# Mutating a minibinder against a DNA-binding phage protein

The target is a DNA-binding phage protein from Pseudomonadota.

Target sequence: MPLTRHFKHTVVERVERDPAFAKALLDEAATLFLNGETETARVILRDLVNATLGFEQLAAVTAKPSKSLHRMLSPKGNPNMDNLAAIFCAIRQQLGVGLEVHATEIQAV

Starting minibinder sequence: SEEELIDHIEELSEKQTKEAGAEDWLESEDIRRALREIAEALVAKKSARIELEFLRALDEALEEAGSPEEYLEALREIYQDILAQ

Modelled complex:
């Protein structure tokens, strides 16, 4: 099935040509997670891992089995706080960035 | 620049089309224009998430379309979905 290979290859090329794209995806994943959109955040994190360090390297740096990490980032995954933090930390270190969060006003109706 | 980013996204879309075995479909002016218009819309939205969703939708469209006409129809739907975001 060429579907997954083509998608992954395209995202890798997009990230390689413009590293800011991966950084923006990380920003959006963190934002979505903190605002309660956890399923969307997991999907972005999964795609981001596949386009950057990959699950084998993620498993090595987090000391978790690759199969467990795949399950954590699946649509029905539920990583605990320490596991999610380790995943974010691995990605941000791969990208060479730190994350900073600032609360903003929610627009009134 | 925004024009450079538009060009890059259009190139990625065309490359993905070629890799899916649909290079002949890029001879259609309508398909090339649809891909250009999508790239312009994505840059205007300034959202990496929307762009990622596009790349996934494009991959699905290439798997499911059996003709350039079906691909063009899918591209037009993708374009409208981006505008609605």
């Amino acid at each position: 099935m060429p579907l997954t290979r083509h998608f992954k290859h395209t995202v890798v090329e997009r990230v390689e040509r413009d590293p800011a794209f991966a950084k923006a995806l990380l920003d959006e994943a963190a934002t979505l997670f903190l605002n309660g959109e956890t399923e969307t955040a997991r999907v972005i994190l999964r795609d981001l891992v596949n386009a950057t360090l990959g699950f084998e390297q993620l498993a090595a740096v987090t000391a978790k089995p690759s199969k467990s990490l795949h399950r954590m980032l699946s649509p029905k995954g539920n990583p605990n706080m320490d596991n999610l933090a380790a995943i974010f930390c691995a990605i941000r270190q791969q990208l060479g960035v730190g994350l900073e969060v600032h609360a903003t006003e929610i627009q009134a109706v | 620049s925004e024009e450079e980013l538009i060009d890059h996204i259009e190139e990625l879309s065309e490359k993905q089309t070629k890799e899916a075995g649909a290079e002949d479909w890029l001879e259609s002016e309508d398909i090339r224009r649809a891909l250009r218009e999508i790239a312009e819309a994505l840059v205007a939205k300034k959202s990496a998430r929307i762009e990622l969703e596009f790349l996934r939708a494009l991959d699905e469209a290439l798997e499911e379309a059996g003709s350039p006409e079906e691909y063009l129809e899918a591209l037009r739907e993708i374009y409208q979905d981006i505008l609605a975001q």

All structures and effects on binding described here are computed by a model, not measured.

## 1. E51V

E51V is predicted to diminish binding sharply. In the starting design, Glu51 on binder helix 4 forms a salt bridge with target Arg14 and rests against both Arg14 and Phe21. With valine there, the model cannot place the binder reliably. A short, uncharged side chain cannot pair with the arginine, which probably removes an important anchor. The starting design remains the baseline.

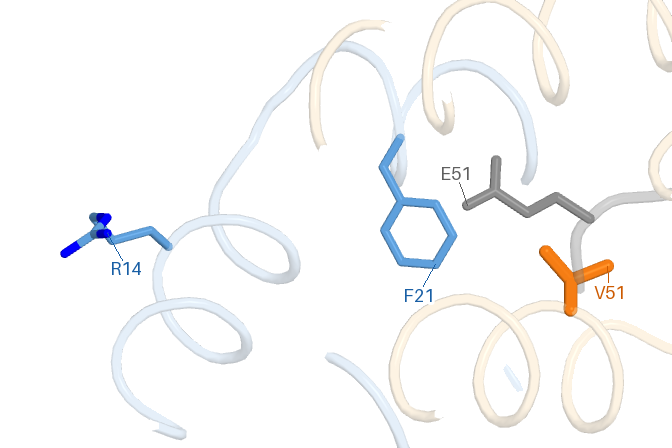
E51V beside target Arg14 and Phe21, with the old side chain in gray, the new one in orange and target residues in blue. Only one of the repeated predictions is pictured each time, with dashes for its possible hydrogen bonds; the text goes by what most predictions agree on, which may be fewer bonds.

## 2. E60Q

E60Q is expected to enhance affinity. Neither glutamate nor glutamine at this helix 4 position keeps a stable contact with the target, so direct interactions do not explain the gain. Removing a negative charge from an acidic binder may ease repulsion while preserving side-chain size. This variant becomes the baseline.

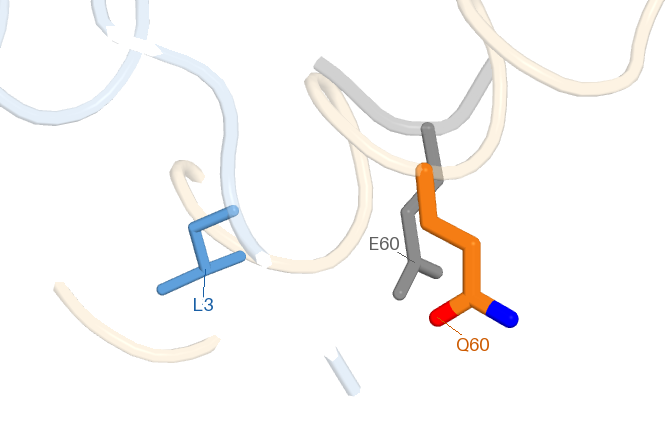
E60Q, shown with target Leu3.

## 3. P68A

With P68A, the design is less likely to bind, by the model. The position lies in binder helix 5, where neither proline nor alanine engages the target. Elsewhere, binder Arg56 loses its packing against target Leu3. An indirect effect on helix arrangement is possible, but the cause is unclear. Pro68 stays.

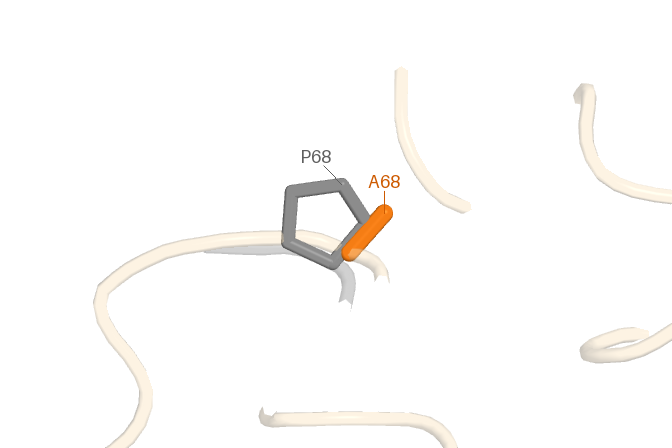
P68A, with no target residue near enough to be drawn.

## 4. E19H

A large reduction in affinity is expected from E19H. In the baseline, Glu19 on binder helix 1 lies against target His6 and shares a backbone hydrogen bond with it. Histidine keeps the packing but loses the bond. Binder Gln16 also loses its hydrogen bond to target Thr10, and binder Arg56 leaves target Leu3, suggesting that the ring shifts how the binder sits. The mutation is dropped.

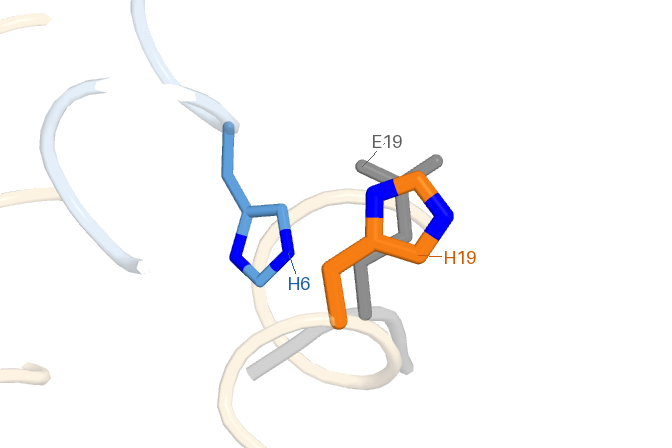
E19H next to target His6.

## 5. A48K

A48K makes the design far less likely to bind, by the model. Ala48 on binder helix 4 nestles among target Phe21, Ala24 and Leu25, whereas the lysine variant yields no dependable complex. This nonpolar patch suits a methyl group and probably cannot accommodate a long, charged side chain. The baseline keeps Ala48.

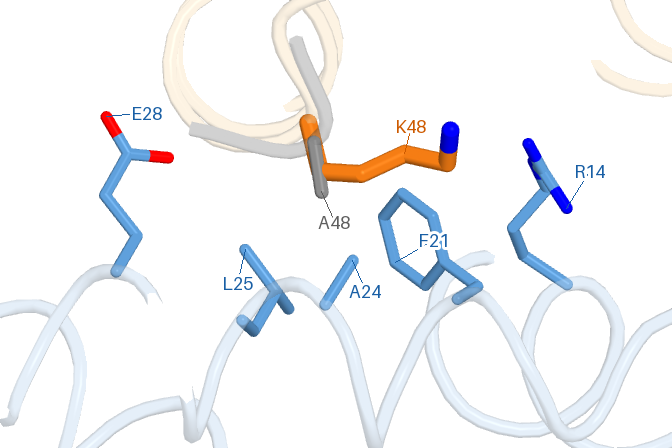
A48K among target Arg14, Phe21, Ala24, Leu25 and Glu28.

## 6. L52F

L52F is expected to reduce affinity greatly. Leu52 on binder helix 4 fits against target Phe7, Val11, Leu25, Ile44 and Asp47, a mostly hydrophobic pocket. With phenylalanine, the binding arrangement becomes uncertain. Both side chains are nonpolar, so the likely problem is shape: the larger, rigid ring may not fit where leucine does. Leu52 is retained.

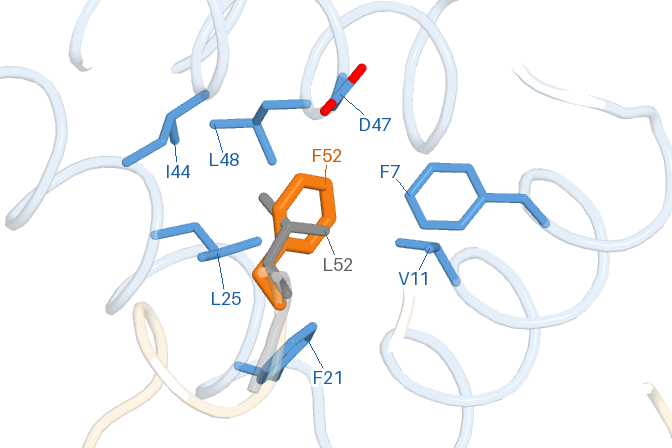
L52F surrounded by target Phe7, Val11, Phe21, Leu25, Ile44, Asp47 and Leu48.

## 7. E63D

The model predicts that E63D diminishes binding. Glu63 on binder helix 4 only grazes target Thr4, and the shorter aspartate has no lasting target contact. So faint an interaction hardly explains the result. Aspartate is also less favorable than glutamate within a helix, which may contribute. The baseline is unchanged.

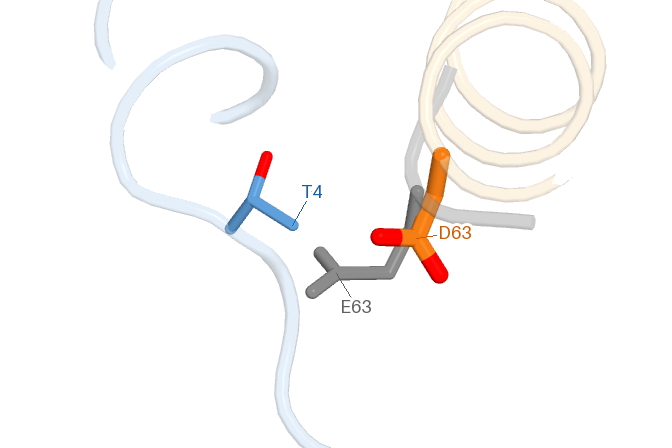
E63D, shown with target Thr4.

## 8. S47D

Binding is predicted to diminish steeply with S47D. Ser47, in the binder loop just before helix 4, hydrogen-bonds to target Glu28. The aspartate variant has no well-defined placement on the target. It replaces a hydroxyl donor with a negative charge beside another carboxylate, plausibly turning attraction into repulsion. Ser47 stays.

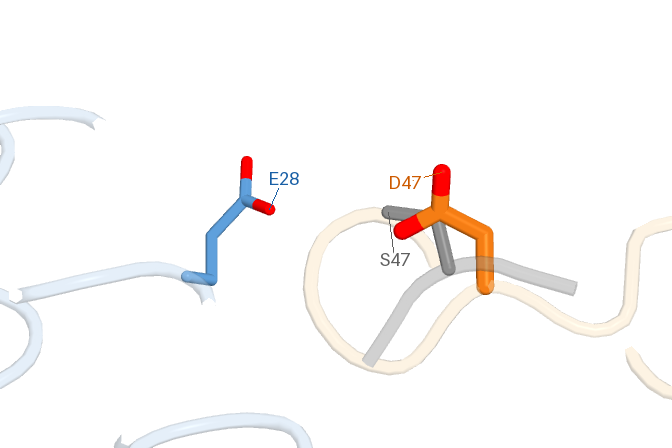
S47D beside target Glu28.

## 9. L55Y

L55Y is predicted to boost binding strongly. Leu55 on binder helix 4 lies against target Phe7 and Thr10, and tyrosine keeps the same partners, so new contacts do not account for the gain. Its broad aromatic ring may cover this surface more fully and pair better with the ring of Phe7. The mutation is carried forward, and the baseline is now E60Q/L55Y.

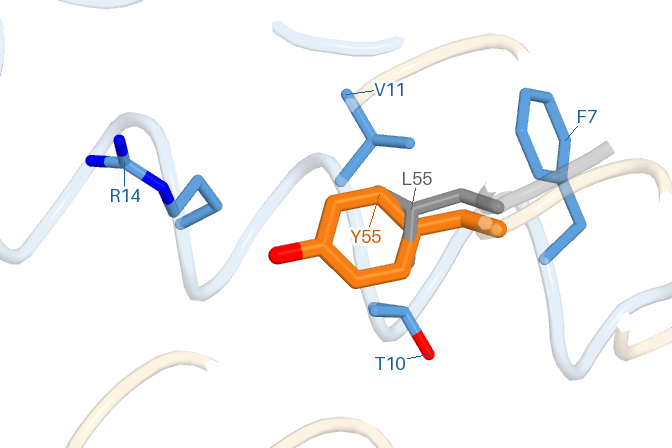
L55Y with target Phe7, Thr10, Val11 and Arg14.

## 10. R56D

By the model, the R56D variant is much less likely to bind. Arg56 on binder helix 4 leans on target Phe7 and forms a salt bridge with target Asp47, despite the nearby positive charge of target Arg46. Aspartate gives up these contacts and pairs with target Arg5 instead. Binder Arg49 gains a salt bridge to target Glu28, while binder Glu11 loses its bridge to target Arg17. The new pairs apparently cannot replace the packing and charge pairing that are lost. Arg56 is kept.

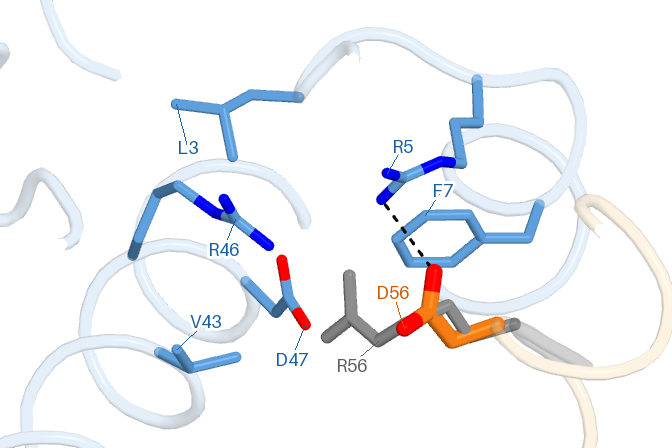
R56D with target Leu3, Arg5, Phe7, Val43, Arg46 and Asp47.

## 11. L52R

Affinity is expected to be heavily reduced by L52R. Arginine at this helix 4 position still touches target Leu25 and Asp47 and adds a salt bridge to the latter, but it loses leucine's contacts with target Phe7, Val11 and Ile44. Elsewhere, binder Gln16 meets target Phe7, binder Asp59 hydrogen-bonds to the backbone of target His6, and binder Arg56 is no longer close to target Arg46.

These changes do not appear to compensate for a poorly filled pocket. Together with L52F, the result suggests that the site needs both nonpolar character and a leucine-like shape. The baseline stands.

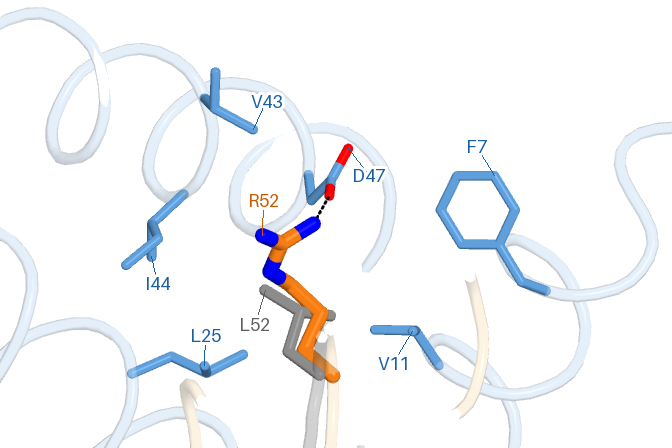
L52R among target Phe7, Val11, Leu25, Val43, Ile44 and Asp47.

## 12. H8R

H8R leaves the design far less likely to bind, according to the model. His8 on binder helix 1 rests against target Arg17 and hydrogen-bonds to it. No trustworthy complex emerges for the arginine variant. Neutral histidine can accept a hydrogen bond from Arg17, whereas another arginine would probably repel it. His8 remains.

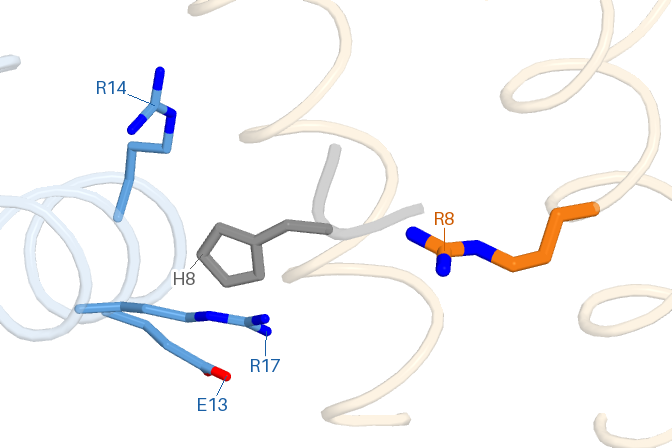
H8R laid onto the baseline's pose, with target Glu13, Arg14 and Arg17.

## 13. H8F

H8F is expected to reduce affinity. Phenylalanine spreads across target Thr10, Glu13, Arg14 and Arg17 but cannot make histidine's hydrogen bond to Arg17. Binder Tyr55 gains packing and a hydrogen bond with target Arg14. Meanwhile, binder Leu12 loses contact with target Glu13 and Arg14, and binder Gln16 with target His6.

The predicted penalty is milder than for H8R. Both results fit a position that prefers an uncharged ring, ideally one able to accept a hydrogen bond. The mutation is not kept.

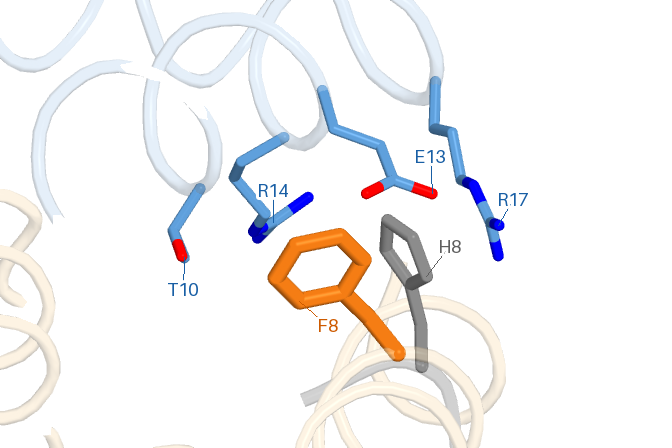
H8F with target Thr10, Glu13, Arg14 and Arg17.

## 14. I9D

The model predicts severely diminished binding for I9D. Ile9 on binder helix 1 makes only glancing contact with target Arg14, yet with aspartate the model cannot settle on a bound arrangement. That contact alone does not explain the loss. Isoleucine may support the binder's own helical packing, which a short, charged side chain could disrupt. Ile9 stays.

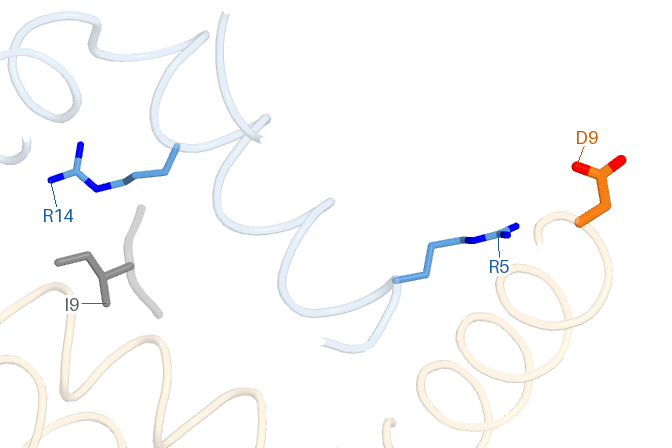
I9D superimposed on the baseline's pose, with target Arg5 and Arg14.

## 15. Y55K

Y55K is expected to reduce affinity drastically. Tyr55 on binder helix 4 covers target Phe7 and Thr10, while the lysine variant cannot be positioned with confidence. With tyrosine favored over leucine and lysine poorly tolerated, this patch seems to reward a broad, largely nonpolar surface that a slender, charged chain cannot supply. The baseline retains Tyr55.

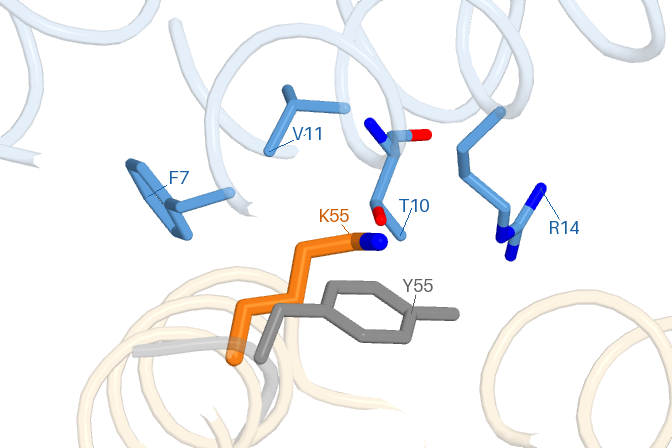
Y55K laid onto the baseline's pose, with target Phe7, Thr10, Val11 and Arg14.

## 16. A48P

A48P is predicted to diminish binding. Proline keeps alanine's contacts with target Phe21, Ala24 and Leu25, but the backbone hydrogen bond to target Glu28 gives way to simple packing. Binder Arg49 gains packing and a salt bridge with Glu28, apparently too little to compensate. Proline has no backbone NH to donate, which probably explains the loss, while its compact, nonpolar ring may be why it fares less badly than lysine. Ala48 is kept.

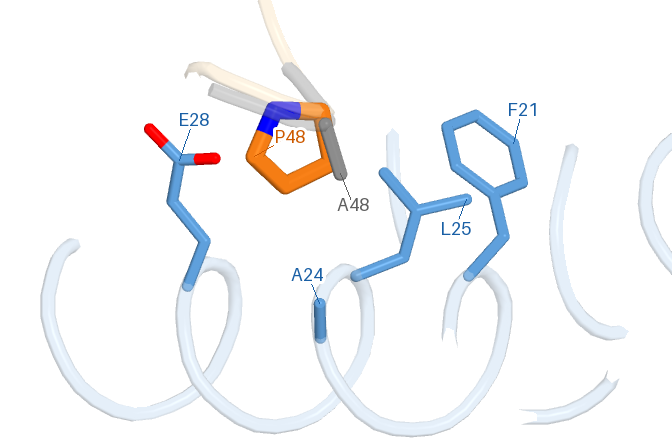
A48P with target Phe21, Ala24, Leu25 and Glu28.

## Final design

The best design overall is L55Y/E60Q. By the model, it is far more likely to bind than the starting design, and its interface is predicted with confidence.

Final sequence: SEEELIDHIEELSEKQTKEAGAEDWLESEDIRRALREIAEALVAKKSARIELEFYRALDQALEEAGSPEEYLEALREIYQDILAQ

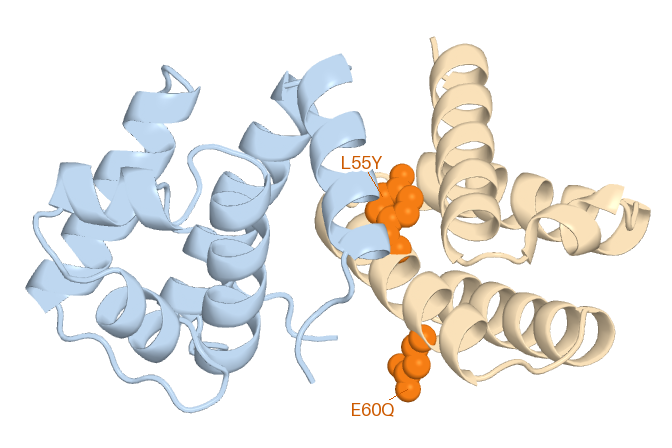
The whole final complex, with the target in pale blue, the binder in pale orange and the L55Y/E60Q side chains as orange spheres.

## What this target wants from a binder

The predictions favor a closely fitted nonpolar face on binder helix 4: a small alanine at 48 against target Phe21, Ala24 and Leu25, leucine at 52 in the hydrophobic pocket, and tyrosine at 55 over target Phe7 and Thr10. The value of an aromatic ring depends on the site, since tyrosine helps at 55 while phenylalanine hurts at 52.

Around this face, they favor matched polar partners. Binder Glu51 pairs with target Arg14, and binder Arg56 with target Asp47. Target Glu28 takes hydrogen bonds from binder Ser47 and the backbone at 48 and 49. On helix 1, binder His8 and Glu11 engage target Arg17, binder Lys15 and Gln16 meet target Glu13 and Thr10, and binder Glu19 rests on target His6. Of these helix 1 positions, only 8 and 19 are tested by mutation. Binder Ile9, Gln60, Glu63 and Pro68 are also preferred to the alternatives tried, despite little or no target contact.

The predictions argue against charge at binder positions 9, 48, 52 and 55, an acid facing target Glu28, and arginine facing target Arg17. They also disfavor giving up the salt bridges at 51 and 56, or trading the hydrogen bonds at 8 and 48 for extra packing.